# A minibinder against a bacterial MarR-family regulator

The target was a bacterial DNA-binding transcriptional regulator of the MarR family.

Target sequence: MFDIDTCLSFVTSKACKEIAEAFNKRLMKLGVTRVQWIALYYLGKYAGIKQKELAEKMNIKDSTVARLIDRMEREGYVIRVKDLEDKRITKLYLTEKGIELREKLLPEGKKMSEILSKNITDEEMEIFKRVIKKMVDNVR

Starting binder sequence: SFLSPEEQRLVRRNRSVFGALAKIHQKSGHPEAAAKAMAIANGDLDAVAMLTPEDVAHLKRFDRVFGNEAVRRVIEKNQ

Predicted structure:
Amino acid sequence: MFDIDTCLSFVTSKACKEIAEAFNKRLMKLGVTRVQWIALYYLGKYAGIKQKELAEKMNIKDSTVARLIDRMEREGYVIRVKDLEDKRITKLYLTEKGIELREKLLPEGKKMSEILSKNITDEEMEIFKRVIKKMVDNVR
Amino acid sequence: SFLSPEEQRLVRRNRSVFGALAKIHQKSGHPEAAAKAMAIANGDLDAVAMLTPEDVAHLKRFDRVFGNEAVRRVIEKNQ
Repeated sequence: MFDIDTCLSFVTSKACKEIAEAFNKRLMKLGVTRVQWIALYYLGKYAGIKQKELAEKMNIKDSTVARLIDRMEREGYVIRVKDLEDKRITKLYLTEKGIELREKLLPEGKKMSEILSKNITDEEMEIFKRVIKKMVDNVR
Repeated sequence: SFLSPEEQRLVRRNRSVFGALAKIHQKSGHPEAAAKAMAIANGDLDAVAMLTPEDVAHLKRFDRVFGNEAVRRVIEKNQ
């Protein structure tokens, strides 16, 4: 008999949502959302990334990243710059304010990983990563 | 000149980064740094020799995150 409380799809979705909300709560006390934090990470790692590429790396819709970047630009963290060689291409860069914010907040990712991994062995984590990959492969 | 021919080619291949830096400096209230970065982006490489210690400090901040070879070389030439 089917039971939604033990359904793999529901259990994993609920767990991911709870973990994401916990990280978001920690970050909001420091002045950013979880989605902004992820954008700061990639914008610093990939200077001049295109908006569509950012959406792909963040695994969110193009329209969602567009609104996110609009907000971050208004707050002074990001600028859009047209490429000098092909003006149809718009590249994204962190401002000085955005770089400073990223440096302050980047360690929060490691802190969250340490919280999540408390009382989890390396063997358990390796098994978990392998199982998640198999589940994803089963639906591709 | 201040930059070797190889260094000049490196900077010219990376002019888009210097254009972006000009916009960042302008937005951040650094108009003199912005003008120098734009000159570099436009091929006026004499502007590299005109960078002040303050300009170099700004470049170091960006290099720490962005890691661009041309920006790093410009920093090194002004040390």

None of these binders was made or assayed; all structures and binding effects are predictions.

## Helices 1 and 4 of the binder

The first mutant combined K23V and F62K and was predicted to bind worse than the starting design, the initial baseline. Binder Lys23, in helix 1, had rested against target Val81, and binder Phe62, in helix 4, against target Glu96 and Ile99. The mutant could not be placed reliably on the target, and neither substitution could be blamed alone.

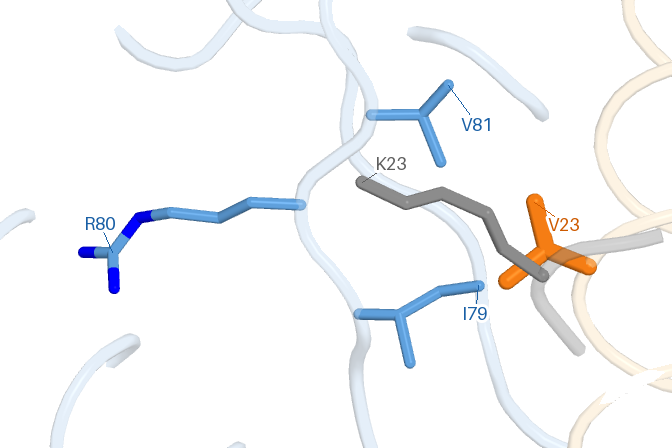
K23V near target Ile79, Arg80 and Val81, with the old side chain gray, the new one orange and target residues blue. In every panel, a dashed line is a polar contact in that particular model; the text goes by what most predictions agree on, which may be fewer bonds.

K23W with F66M also scored below the baseline. Binder Phe66 had occupied a nonpolar patch formed by target Ala47, Leu94 and Ile99. A flexible methionine may have filled it less well than a ring, but the binding geometry was uncertain, and the bulky tryptophan could also have contributed.

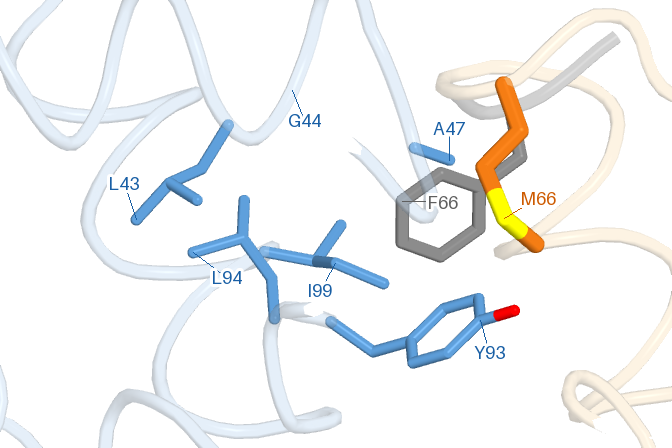
F66M among target Ala47, Tyr93, Leu94 and Ile99.

The pair R15W and F66L was predicted to impair binding. Binder Arg15 had only grazed target Leu84, so shrinking the better-packed Phe66 seemed the likelier cause. No dependable model of the complex was available to support that inference.

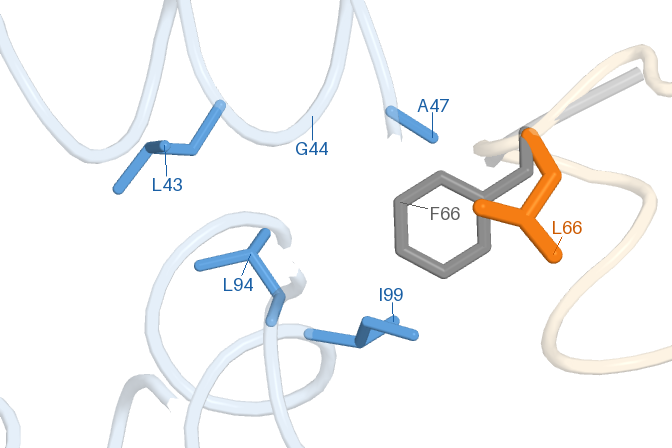
F66L beside target Gly44, Ala47, Leu94 and Ile99.

With F62R alone, predicted binding was reduced. A charged group replaced the ring that had lain against target Glu96 and Ile99, and the binder's position became uncertain. Although arginine can pair with glutamate, this site appeared to prefer a nonpolar side chain.

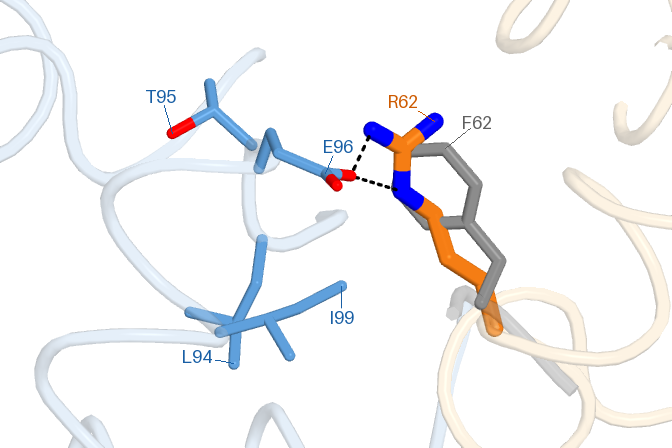
F62R near target Leu94, Glu96 and Ile99.

H25N with K27H was predicted to stabilize the complex greatly, and both entered the baseline. Binder Lys27 had touched target Ile79, whereas His27 lay against both Ile79 and Thr95. Binder Asn25 gave up the marginal contact of His25 with target Glu96. Further along helix 1, Arg15 settled against target Leu84 and Ser16 gained a hydrogen bond to target Asp83. The imidazole may have seated the helix better, although this mutant did not separate the two substitutions.

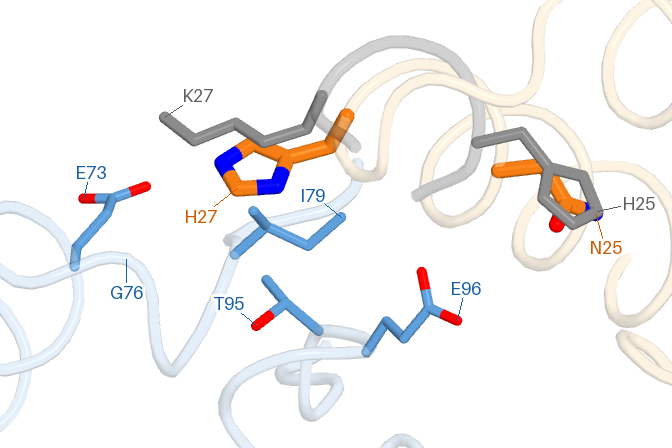
K27H and H25N with target Gly76, Ile79, Thr95 and Glu96.

## The target helix from Glu96 to Glu103

R61E was predicted to destabilize the complex relative to this new baseline. Binder Arg61 had formed a salt bridge with target Glu96. Glutamate instead put a negative charge near target Glu96 and Glu100, probably turning attraction into repulsion.

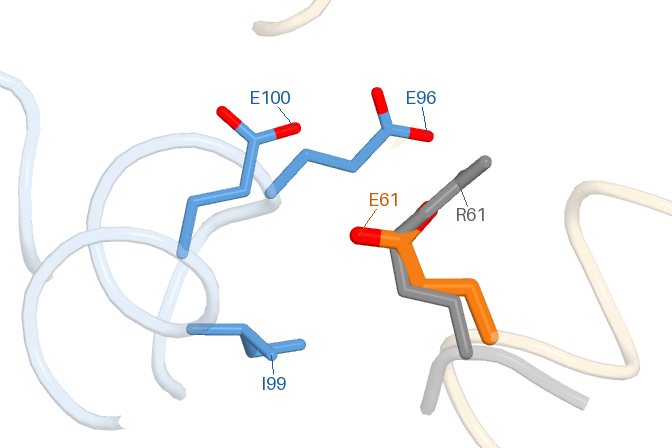
R61E facing target Glu96, Ile99 and Glu100.

The mutant carrying F62L and V65K scored far below the baseline. Binder Phe62 had contacted target Glu96 and Ile99, while binder Val65 had fitted against target Gly44 and Ile99. A long, charged lysine plausibly suited the small valine site poorly, but no trustworthy arrangement of the mutant complex emerged.

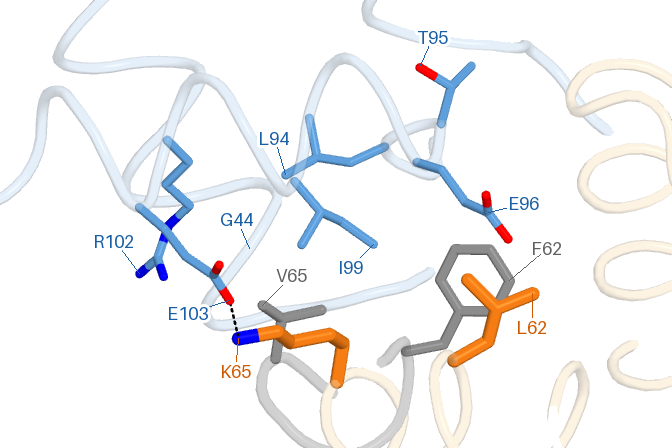
V65K and F62L with target Gly44, Glu96, Ile99 and Arg102.

R15Y with R64I was predicted to bind much worse. Binder Arg15 had lain along the target loop at Leu84 and Glu85, and binder Arg64 had made a salt bridge to target Glu103. Isoleucine could not supply that charge, although with the mutant's placement unresolved, the share due to each substitution remained unknown.

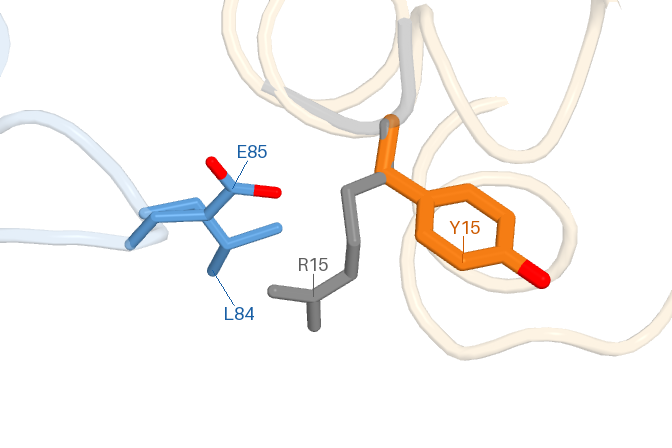
R15Y near target Leu84 and Glu85, with the mutant superimposed on the earlier design's pose.

## The target strands and the patch beside Ile99

K23E improved predicted binding and was carried forward. Both lysine and glutamate leaned on target Val81, so the local contacts did not explain the gain. Elsewhere, binder Phe66 gained packing against target Leu94 and Ile99. A negative charge may have been better suited to the neighborhood of target Arg80, but no salt bridge was seen.

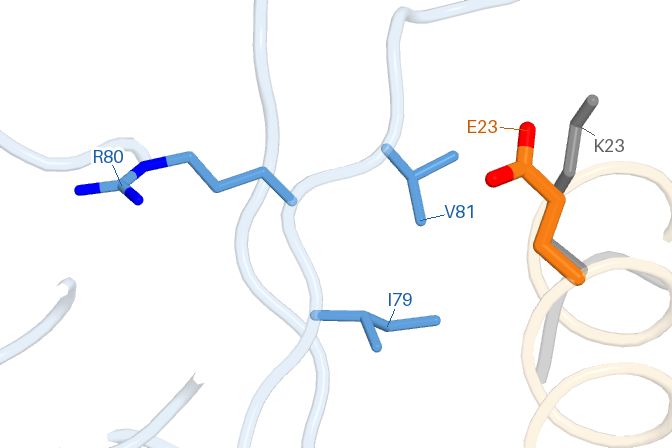
K23E beside target Ile79, Arg80 and Val81.

H27R with V65G was predicted to impair binding severely. Binder His27 had touched target Gly76, Ile79 and Thr95, of which arginine kept only Ile79. Glycine removed the valine side chain that had met target Gly44 and Ile99, leaving only glancing contacts, and may also have loosened helix 4. Binder Phe62 picked up target Thr95, but binder Ser28 and His30 lost interactions with target Glu96.

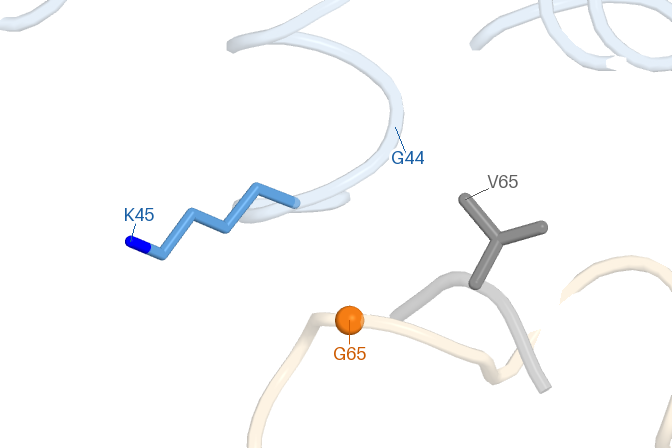
V65G near target Gly44 and Lys45, with the old binder superimposed on the new pose.

Combining I24N and S28H sharply reduced predicted binding. Binder Ile24 had covered target Ile79 and Tyr93, and binder Ser28 had hydrogen-bonded to the backbone of target Glu96. The mutant had no well-defined binding mode. A polar amide on the hydrophobic strand surface, a large ring in the space of a serine, or both could have been responsible.

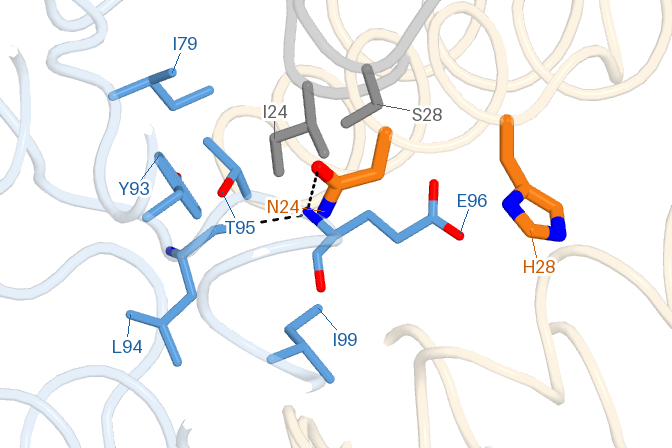
I24N and S28H with target Ile79, Tyr93, Thr95 and Glu96.

H27L on its own scored far below the baseline. Where histidine had reached target Gly76, Ile79 and Thr95, leucine merely brushed Ile79. Binder Ala20 gained contact with target Val81, while binder His30 lost its packing against target Glu96. This suggested that the site rewarded the flat, polar imidazole more than simple hydrophobicity.

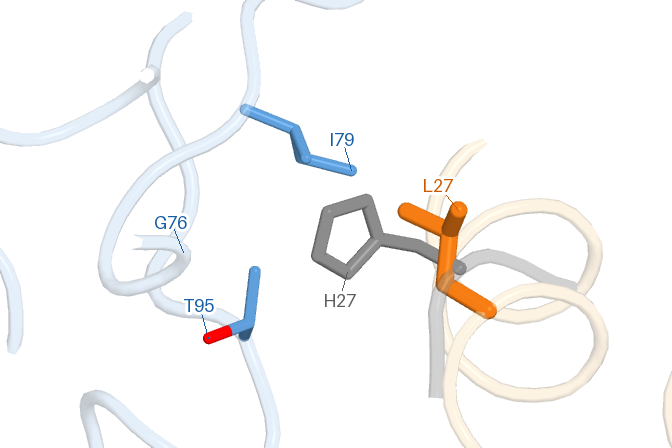
H27L among target Gly76, Ile79 and Thr95.

F66N was predicted to bind worse. The binder's phenyl ring had spanned target Gly44, Ala47, Leu94 and Ile99, whereas asparagine retained only Ala47. Binder His30 again lost its packing against target Glu96. The amide was probably too small and too polar to cover the patch.

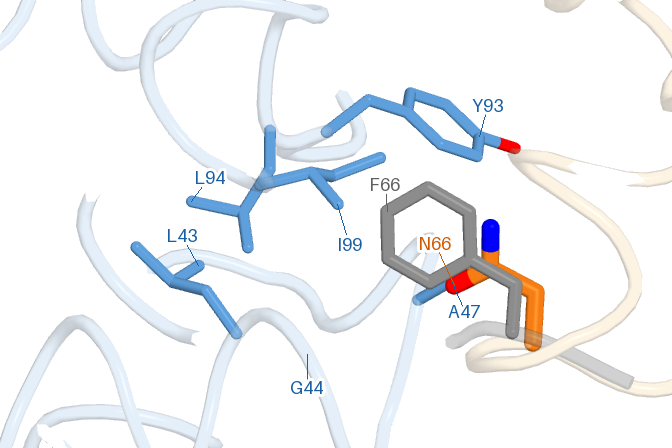
F66N with target Gly44, Ala47, Leu94 and Ile99.

E23D was predicted to destabilize the complex strongly. Binder Glu23 had rested on target Val81, but aspartate, one methylene shorter, scarcely reached Ile79 or Val81, and binder His27 lost target Gly76. Because the charge was unchanged, the result pointed to side-chain length, or perhaps to the lower helix propensity of aspartate.

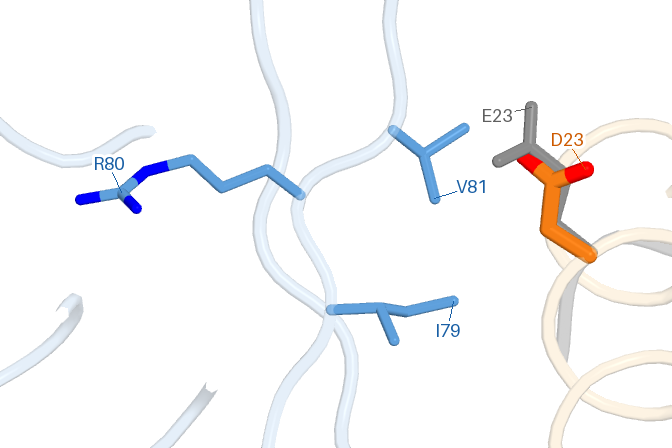
E23D beside target Ile79, Arg80 and Val81.

The mutant with S28H and V65H scored far below the baseline. Two compact binder residues were replaced by rings: Ser28, at the backbone of target Glu96, and Val65, against target Gly44 and Ile99. Crowding at either site was a reasonable inference, though the complex could not be modelled with confidence.

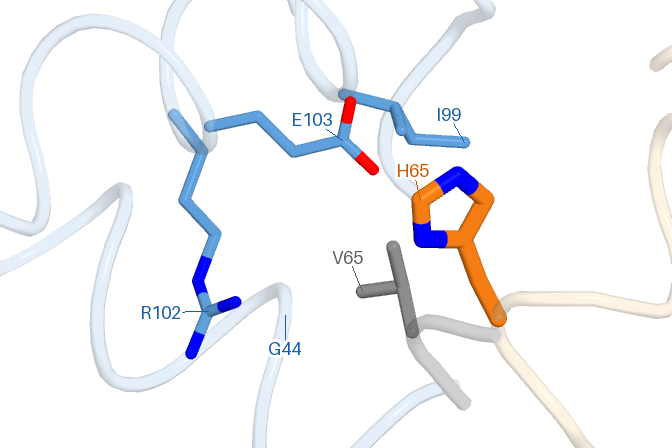
V65H near target Gly44, Ile99, Arg102 and Glu103.

With A20I and F66L, predicted binding was greatly reduced. Binder position 20 kept its contact with target Tyr93. Binder Leu66 also met Tyr93 but left the patch that phenylalanine had covered. In helix 1, Ser16 lost its hydrogen bond to target Asp83, and His27 lost target Gly76 and Thr95. Either the added bulk or the missing ring may have shifted the binder.

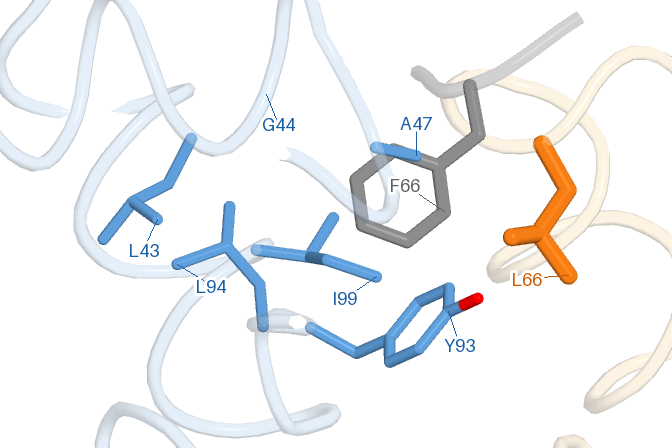
F66L among target Gly44, Ala47, Tyr93, Leu94 and Ile99.

## Around target Glu103 and Glu96

Q26R with R64E was predicted to impair binding. Binder position 26 made no lasting target contact with either side chain. At position 64, the salt bridge to target Glu103 gave way to two neighboring carboxylates, the more probable cause. Binder Phe66 gained target Tyr93, but binder His27, Ser28 and His30 each lost some packing.

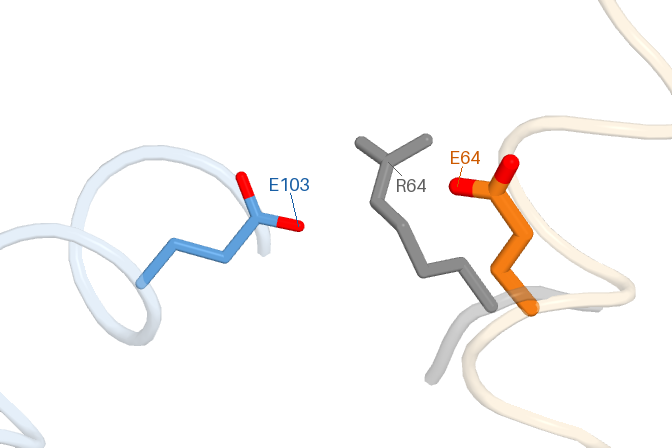
R64E opposite target Glu103.

S28D with F62L was predicted to bind better and became the baseline. Binder Asp28 preserved the packing and backbone hydrogen bond that serine had made with target Glu96, despite bringing like charges together. Binder Phe62 had by then lain against target Tyr93, whereas Leu62 only skimmed target Leu94, Glu96 and Ile99. Binder Phe66 exchanged target Leu94 and Ile99 for Tyr93, and binder His27 lost target Gly76. These contacts did not account for the gain, and neither substitution could be credited alone. The tolerance of leucine here did suggest that V65K had been the main liability when paired with F62L.

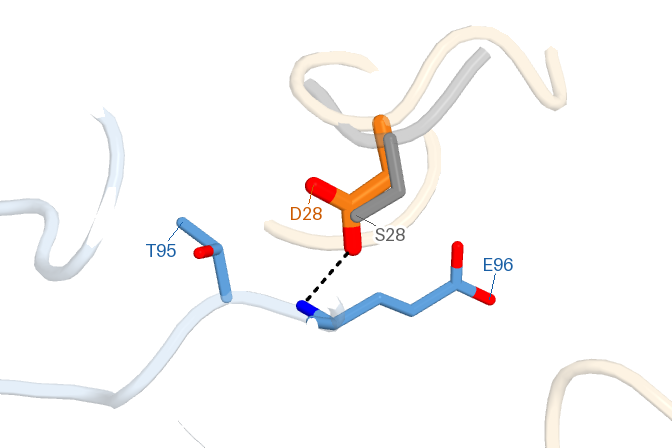
S28D beside target Thr95 and Glu96.

## The interface as a whole

The best design carried K23E, H25N, K27H, S28D and F62L. It was predicted to bind far better than the starting design, and its interface was modelled with confidence.

Final binder sequence: SFLSPEEQRLVRRNRSVFGALAEINQHDGHPEAAAKAMAIANGDLDAVAMLTPEDVAHLKRLDRVFGNEAVRRVIEKNQ

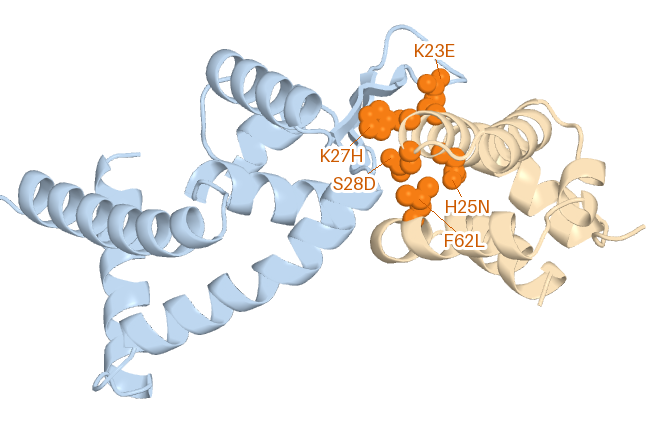
The final complex, with the target pale blue, the binder pale orange and side chains that differ from the start as orange spheres.

On binder helix 1, the predictions favored histidine at 27 against target Ile79 and Thr95, and glutamate at 23 against target Val81. The best design also retained a small Ala20 and a hydrophobic Ile24 over target Tyr93, with Arg15 and Ser16 at the target's Asp83–Leu84 loop, although none of these was varied alone. Position 28 accepted a compact serine or aspartate bonded to the backbone of target Glu96, a residue that binder His30 also engaged.

On binder helix 4, the predictions favored arginines at 61 and 64, paired with target Glu96 and Glu103, alongside a nonpolar group: phenylalanine or leucine at 62, valine at 65 and phenylalanine at 66. They disfavored acids in place of those arginines, positive charge at 62, leucine at 27, aspartate at 23 and loss of the ring at 66. On the weaker evidence of paired substitutions, they also disfavored histidine at 28 and glycine, lysine or histidine at 65.